Mutations in a nanobody designed against a Fusarium oxidoreductase

The target was an oxidoreductase from Fusarium, possibly just one domain of it, with this sequence: MSIFNGVALITGAASGIGRETAISFAREGCLRLILVDRDADKLKDTEKTINEMSKNREIQVIAIPTDISKEKDIENLYSTAVEKFGRIDYVVNGAG

The starting nanobody, numbered sequentially along its chain and not by an antibody scheme, was: QVQLQESGGGLVQPGGSLRLSCAASGSVSLIFFVGWYRQPPGKQREWVATILPVDLAFYADSVKGRFAISRDNAKNTVYLQMNDLKPEDTAVYYCNAKLRGSSSWGQGTQVTVSS

Structure prediction before any mutation:
């Protein structure tokens, strides 16, 4: 199964390796991305960057600010992701 | 409905290890995700770890790096591997399966860490 045909969830997506991974997924043609980080402002920056670089493609990216040390945030993350895309196919841990 | 049964608790020395099991039965295809919780003596139940259907796992800060949650779908069982156990890990450990619109709790298994 090609990563380009599924929904990718990327943690640590606000900065560093996670942000660059999210951008690379979008550049390589992944059309459905879930960006996860606790830093909501930086996460929105990553989302904005991906939308701007991909405006000629039908990309769907959502940013879900999440504190992974809090159970309710994890529940919200999964519920939101399933509501938006119906599935999660690939998980990339970019925190670290 | 989903029924959960924890097992694997016991008495261990500090620095020791235990593996807890949470066996699910019934309508297991309805499970949204599974979590482990614990209730230390005289304290409120607290979250320990969660595993999503895509094997993405999350941990409370107090156990991160020492505990590992995993799943065996063929056995409908979720595990909690507990390493480097400390006296403050002493608690009744519960698993909880979240379903859409409800949840199911196990009966709990006692873990005691004492020298």
């Amino acid at each position: 199964m090609s990563i380009f045909n599924g929904v990718a969830l990327i943690t640590g997506a606000a900065s560093g390796i996670g942000r660059e991974t999210a951008i690379s997924f979008a550049r390589e043609g992944c059309l459905r991305l879930i960006l996860v980080d606790r830093d909501a402002d930086k996460l929105k920056d990553t989302e904005k960057t991906i939308n701007e670089m991909s405006k000629n493609r039908e990309i769907q990216v959502i940013a879900i600010p999440t504190d992974i040390s809090k159970e309710k945030d994890i529940e919200n993350l999964y519920s939101t992701a399933v509501e938006k895309f119906g599935r999660i196919d690939y998980v990339v841990n970019g925190a670290g | 409905q989903v029924q959960l049964q924890e097992s694997g608790g016991g008495l261990v020395q500090p620095g020791g290890s235990l593996r807890l099991s949470c066996a699910a039965s019934g309508s297991v295809s309805l499970i949204f995700f599974v979590g482990w919780y614990r209730q230390p003596p005289g304290k409120q139940r607290e979250w320990v770890a969660t595993i999503l259907p895509v094997d993405l796992a999350f941990y409370a800060d107090s156990v991160k790096g020492r505990f590992a949650i995993s799943r065996d779908n063929a056995k409908n069982t979720v595990y909690l591997q507990m390493n480097d156990l400390k006296p403050e890990d002493t608690a009744v450990y519960y698993c909880n399966a979240k379903l859409r619109g409800s949840s199911s709790w196990g009966q709990g298994t006692q873990v005691t860490v004492s020298s």

Nothing here was measured in the laboratory, and all structures and effects on binding are computational predictions.

1. F32E, in CDR1 of the nanobody, increased predicted affinity. Phe32 had rested against Tyr78 and Ser79 of the target, and the glutamate kept only the contact with Tyr78. Meanwhile CDR2 engaged more closely: its Thr50 and Leu52 reached the target's Ile74, and its Val54 reached the target's Asp89. An aromatic ring was evidently not needed at position 32, and removing it may have let the nanobody settle a little differently. The mutation was carried forward.

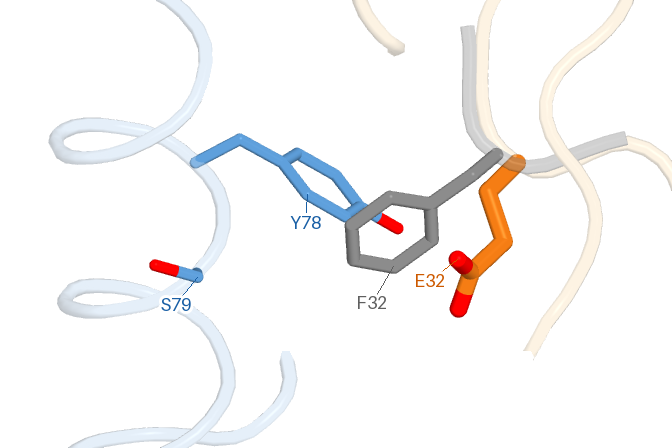
F32E is shown beside the target's Tyr78 and Ser79, with the old side chain in gray, the new one in orange and target residues in blue. Here and below, any dashes link polar atoms that lie close in one sampled model; the discussion ignores those that don't recur across predictions.

2. E32R decreased predicted affinity relative to the best design so far. Arginine touched the target's Tyr78 just as glutamate had, but in CDR2, Leu52 came away from the target's Ile74, Val54 from Asp89 and Leu56 from Leu9. The longer, positively charged side chain may have disturbed the seating of the neighbouring loop. Glu32 stayed.

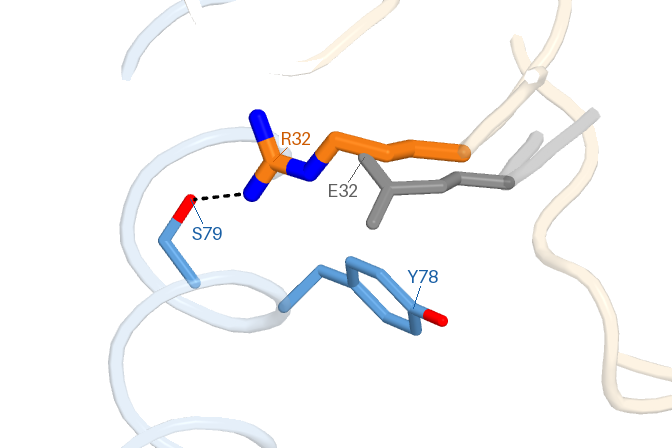
E32R is shown with the target's Tyr78 and Ser79.

3. With E32Q, predicted affinity was essentially unchanged. Glutamine has nearly the shape of glutamate without the charge, and it made the same contact with the target's Tyr78. This suggested that size and polarity mattered more at position 32 than the negative charge itself. With nothing gained, Glu32 was retained.

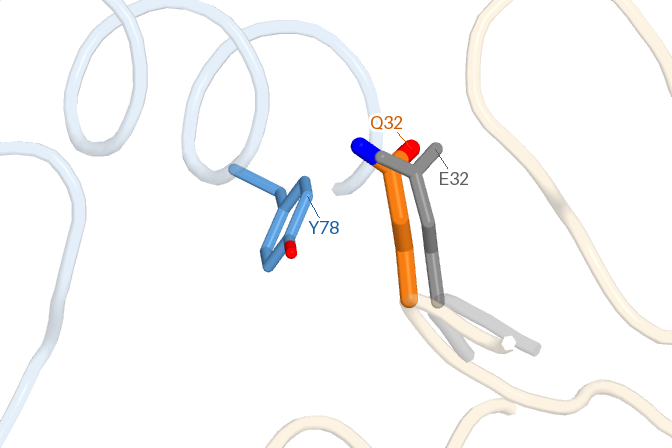
E32Q is shown next to Tyr78 of the target.

4. F58L, in CDR2, was expected to hurt binding severely. Phe58 had lain against the target's Ile68, Ile74 and Leu77, a hydrophobic patch where a loop runs into a helix. The leucine variant could not be placed reliably on the target, so there were no new contacts to compare. Leucine is also hydrophobic, but it probably could not cover this patch as the broad, flat ring did. Phe58 was kept.

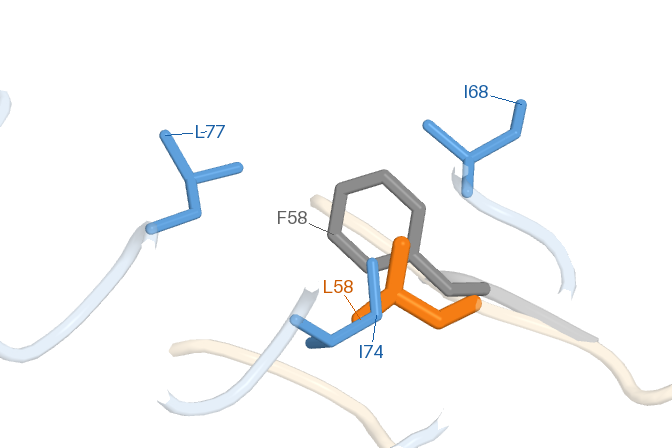
F58L is shown with the target's Ile68, Ile74 and Leu77, the variant superimposed on the earlier design's pose.

5. E32V caused a large decrease in predicted affinity. Valine still reached the target's Tyr78, and the only contact lost was between the nanobody's Val54 and the target's Asp89, which hardly explained so large a drop. A short, branched, nonpolar side chain may suit this part of CDR1 poorly, given that glutamate and glutamine had done best there. The variant was discarded.

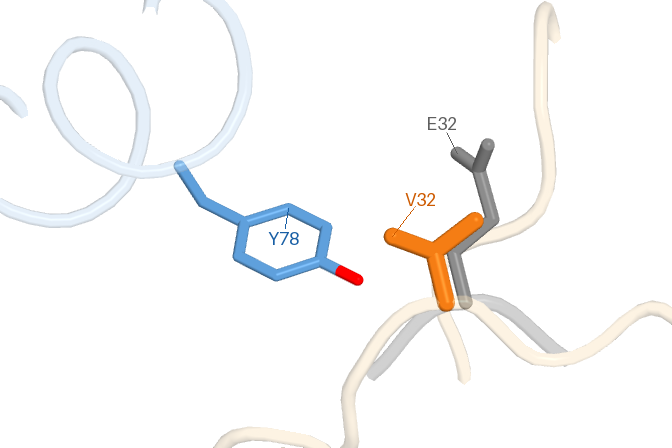
E32V is shown alongside the target's Tyr78.

6. Predicted affinity fell sharply with L52G, in CDR2. Leu52 had spanned Ile74 and Tyr78, one turn apart on the target's helix, whereas glycine offered only a backbone hydrogen bond to Tyr78. The interface rearranged around it. The nanobody's Tyr37 gained a hydrogen bond to the target's Glu75, Thr50 met Tyr78, and the Leu56 backbone also hydrogen-bonded to Tyr78, while Glu32 lost touch with that ring. The new polar contacts apparently could not make up for the missing hydrophobic side chain, and Leu52 stayed.

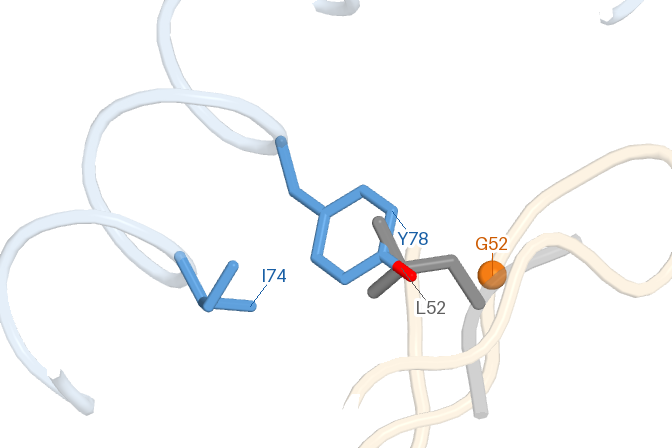
L52G is shown with Ile74 and Tyr78 of the target.

7. V54E, also in CDR2, was expected to hurt binding. Val54 had sat against the target's Ile88, Asp89 and Val91, where a loop leads into a strand. Glutamate only grazed Ile88 and Asp89 and no longer reached Val91. The nanobody's Thr50 also lost the target's Ile74, and Leu56 lost Leu9. A carboxylate was probably a poor match for a largely nonpolar site that already had an acidic residue at its edge. The mutation was not kept.

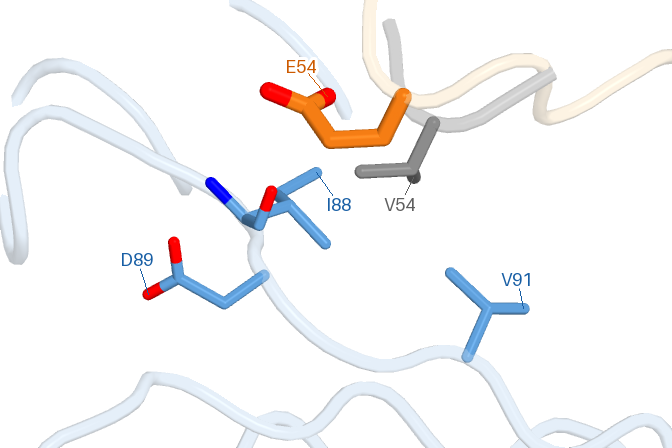
V54E is shown with the target's Ile88, Asp89 and Val91.

8. K98Y, in CDR3, greatly decreased predicted affinity. Lys98 had made only marginal contact with the target's Glu75, yet the tyrosine variant had no dependable position on the target. The lysine's positive charge may have mattered near this acidic side of the helix, or the rigid ring may not have fitted, and this one variant could not separate the two. Lys98 was retained.

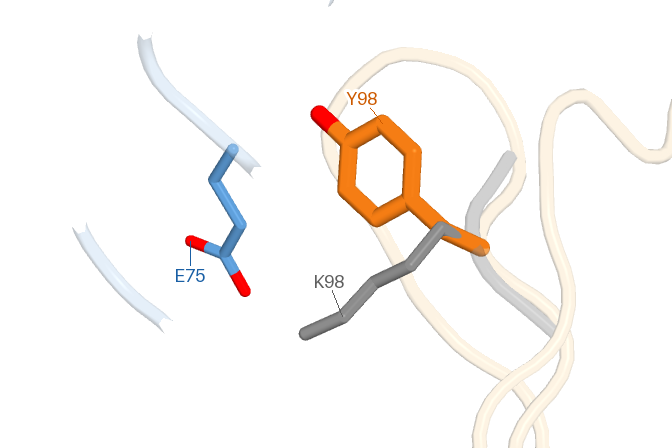
K98Y is shown near the target's Glu75, with the variant overlaid on the earlier design's pose.

9. F33M, in CDR1, left predicted affinity about where it was. Methionine lay against the target's Glu75 and Tyr78 as Phe33 had, so a long, flexible, nonpolar chain seemed able to stand in for the ring. The nanobody's Thr50 and Leu52 lost the target's Ile74, and Val54 lost Asp89. These were the very contacts gained with F32E, which was a reason not to read too much into any one of them. Phe33 stayed.

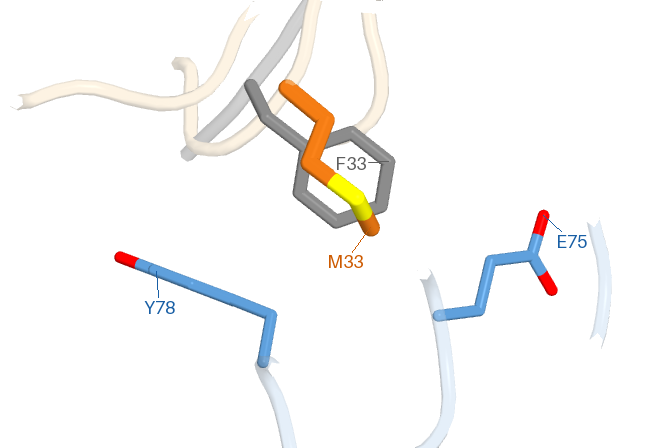
F33M is shown with Glu75 and Tyr78 of the target.

10. V54L was expected to help binding. Leucine preserved the valine's contacts with the target's Ile88, Asp89 and Val91, and added Tyr90 in the strand. Taken with the glutamate result, this suggested a site that preferred a nonpolar side chain and had room for one with more reach than valine. The variant, carrying Glu32 and Leu54, became the best design so far.

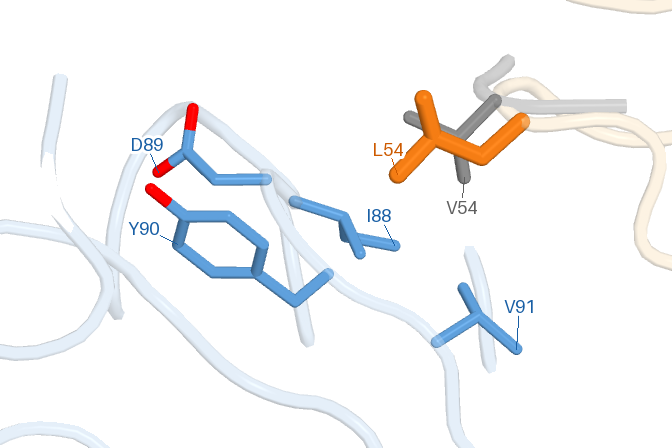
V54L is shown with the target's Ile88, Asp89, Tyr90 and Val91.

11. F58W produced a steep decrease in predicted affinity. In the best design so far, Phe58 contacted the target's Ile68 and Ile74, but with tryptophan no trustworthy binding arrangement emerged. The double ring was probably too bulky for the space. Since the smaller leucine had also fared badly, the site appeared to demand a particular shape as well as hydrophobicity. Phe58 was kept.

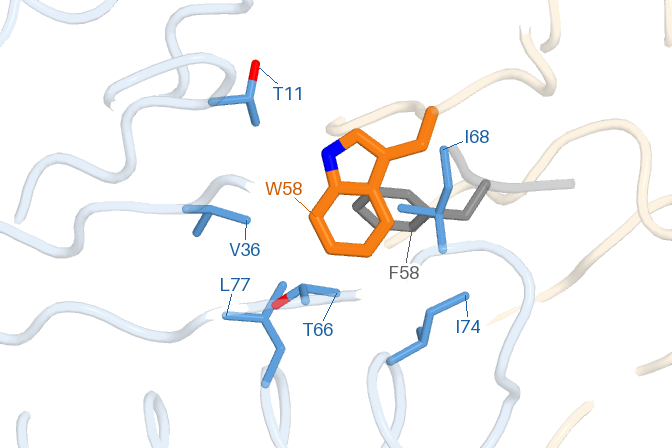
F58W is shown among the target's Thr11, Val36, Thr66, Ile68, Ile74 and Leu77.

12. Predicted affinity increased with A57P, in CDR2. Neither alanine nor proline made a persistent contact with the target, but the adjacent Leu56 shifted from the target's Leu9 to Thr11, along the same strand. Proline restricts the backbone, so it may have held the loop in a shape that presented Leu56 and Phe58 well, although the contacts alone did not establish this. Pro57 was carried forward with Glu32 and Leu54.

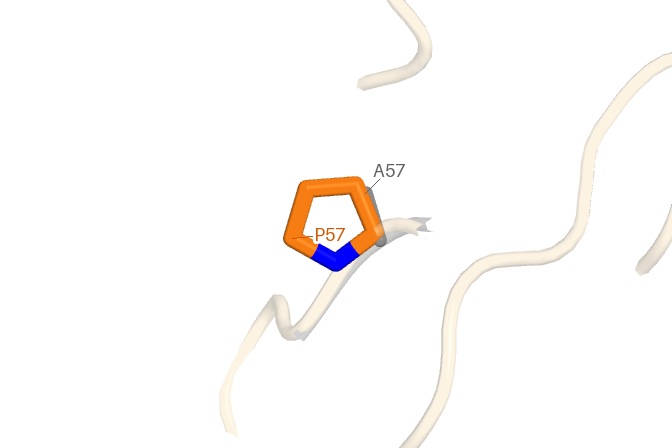
A57P is shown on its own, as no target residue lies near enough to be drawn.

13. F58Y was expected to hurt binding substantially. Tyrosine still contacted the target's Ile68 and Ile74, but the nanobody's framework residue Trp47 lost Ile74, and Leu56 lost the target's Thr11. The only chemical addition was a hydroxyl group, which may have been hard to accommodate in a snug nonpolar site and so displaced the neighbours. Phe58 again stayed.

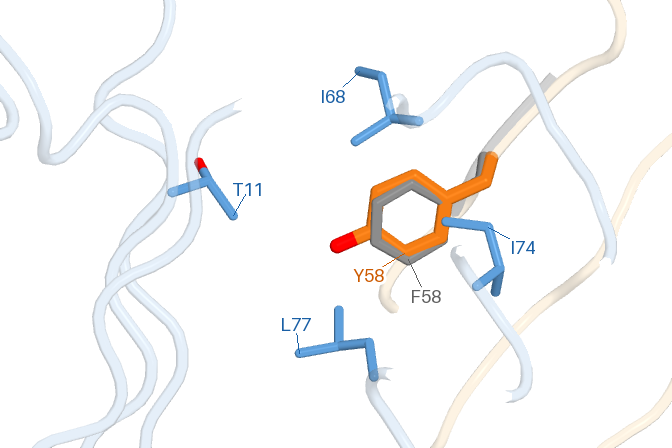
F58Y is shown with Thr11, Ile68, Ile74 and Leu77 of the target.

14. A large decrease in predicted affinity followed T50D, in CDR2. Thr50 had touched the target's Ile74, and the position of the aspartate variant on the target was too uncertain to interpret. Aspartate lacks threonine's methyl group and would put a negative charge against a hydrophobic residue, not far from the target's Glu71. Either the cost of burying that charge or repulsion could plausibly account for the result. Thr50 was retained.

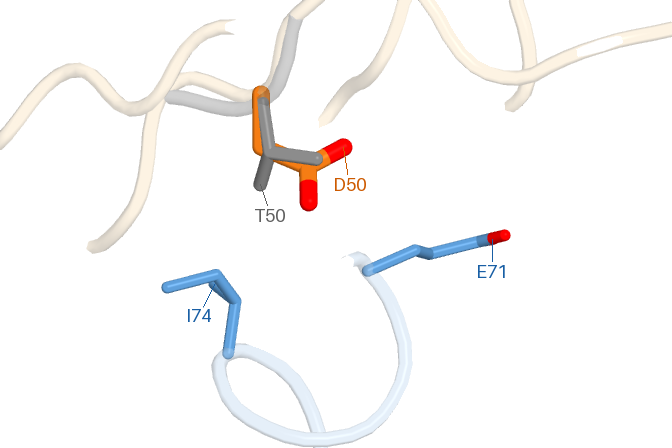
T50D is shown with the target's Glu71 and Ile74, the variant placed on the earlier design's pose.

15. L52G, now in the design containing Leu54 and Pro57, again decreased predicted affinity sharply. Where leucine had contacted the target's Ile74 and Tyr78, glycine only brushed Tyr78, and the earlier hydrogen bonds did not reappear. The nanobody's Glu32 also lost Tyr78, Thr50 lost Ile74, and Leu56 lost the target's Thr11. The same result in both backgrounds suggested that the Leu52 side chain supported its neighbours as well as making its own contacts. The variant was dropped.

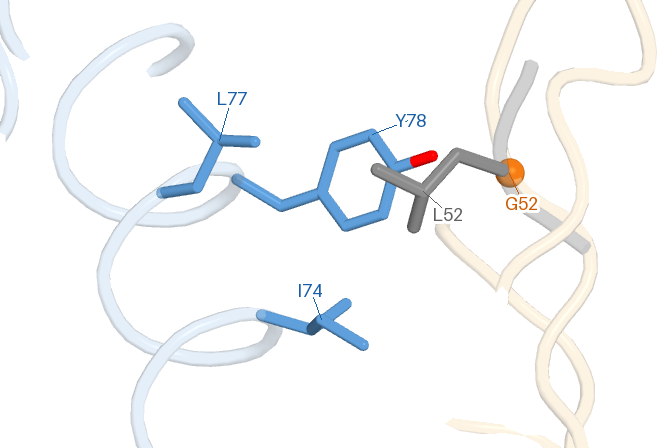
L52G is shown with the target's Ile74, Leu77 and Tyr78.

16. F33L was expected to hurt binding. Leucine kept the phenylalanine's contact with the target's Tyr78, but the nanobody's Leu52 lost Ile74. That loss was an incomplete explanation, because it had also occurred with methionine at no clear cost, albeit in an earlier design. The shorter, branched leucine may have filled the space beside Tyr78 less well than either phenylalanine or methionine. Phe33 stayed.

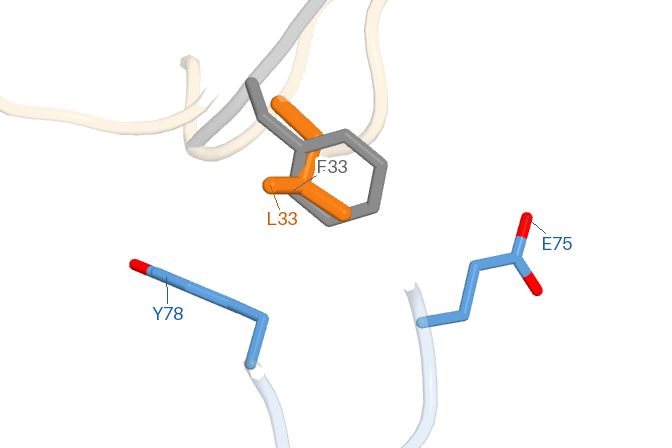
F33L is shown beside Glu75 and Tyr78 of the target.

17. L52I lowered predicted affinity. Isoleucine held on to the target's Tyr78 but did not reach Ile74 as leucine had, and the nanobody's Leu54 lost the target's Ile88. The two side chains are the same size, but isoleucine branches closer to the backbone, which probably made it less able to span both helix residues. The penalty was smaller than with glycine, consistent with part of the hydrophobic contact surviving. Leu52 was kept.

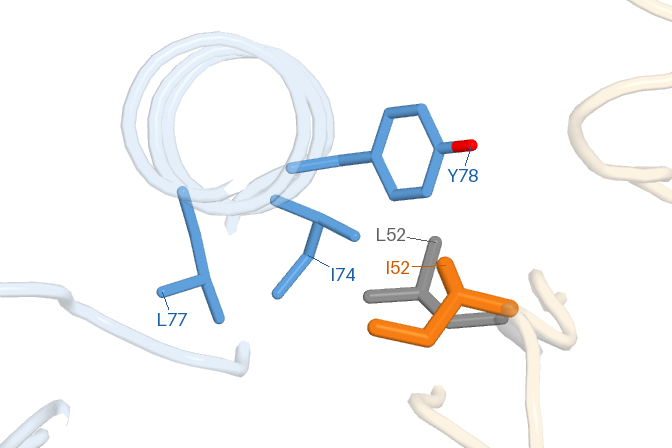
L52I is shown against the target's Ile74, Leu77 and Tyr78.

The best design overall was variant 12, combining F32E, V54L and A57P. Its predicted affinity was far higher than that of the starting nanobody, and its interface was modelled with confidence. Its sequence was: QVQLQESGGGLVQPGGSLRLSCAASGSVSLIEFVGWYRQPPGKQREWVATILPLDLPFYADSVKGRFAISRDNAKNTVYLQMNDLKPEDTAVYYCNAKLRGSSSWGQGTQVTVSS

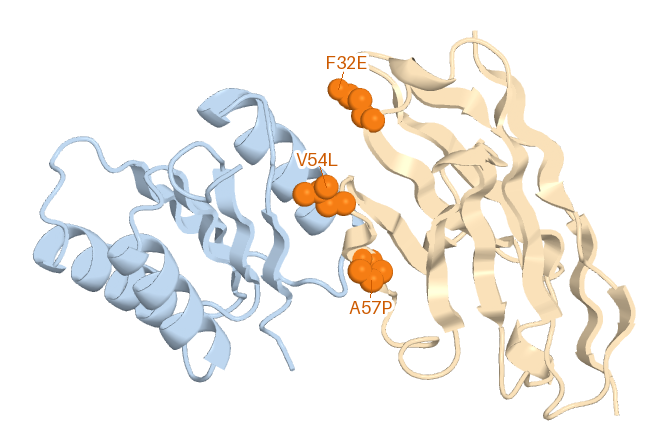
The whole final complex is shown with the target in pale blue, the nanobody in pale orange and the side chains that differ from the start as orange spheres.

The predictions favored a binder that covered the target's helix around Ile74 and Tyr78, and the adjoining loops and strands, with closely fitted hydrophobic side chains, mostly from CDR2. Phe58, against the target's Ile68 and Ile74, appeared especially exacting, since leucine, tryptophan and tyrosine all greatly decreased predicted affinity. Position 52 favored leucine, spanning Ile74 and Tyr78, with the uncharged Thr50 alongside. Position 54 favored leucine for the target's stretch from Ile88 to Val91, and proline was preferred at 57, probably to shape the loop. Beside the target's Tyr78, the models favored glutamate or glutamine at position 32 and phenylalanine or methionine at 33.

Polar contacts completed the final model, with the nanobody's Lys98 forming a salt bridge to the target's Glu75 and its Tyr37 hydrogen-bonding to Glu71. The nanobody's Tyr37, Trp47, Pro53 and Leu56 all contacted the target but were never varied, so their preferences remained unknown. The predictions argued against acidic residues at 50 or 54, glycine or isoleucine at 52, arginine or valine at 32, leucine at 33 and tyrosine at 98. Above all, they favored keeping Phe58 and Leu52 and matching side-chain shape to the target's nonpolar surface.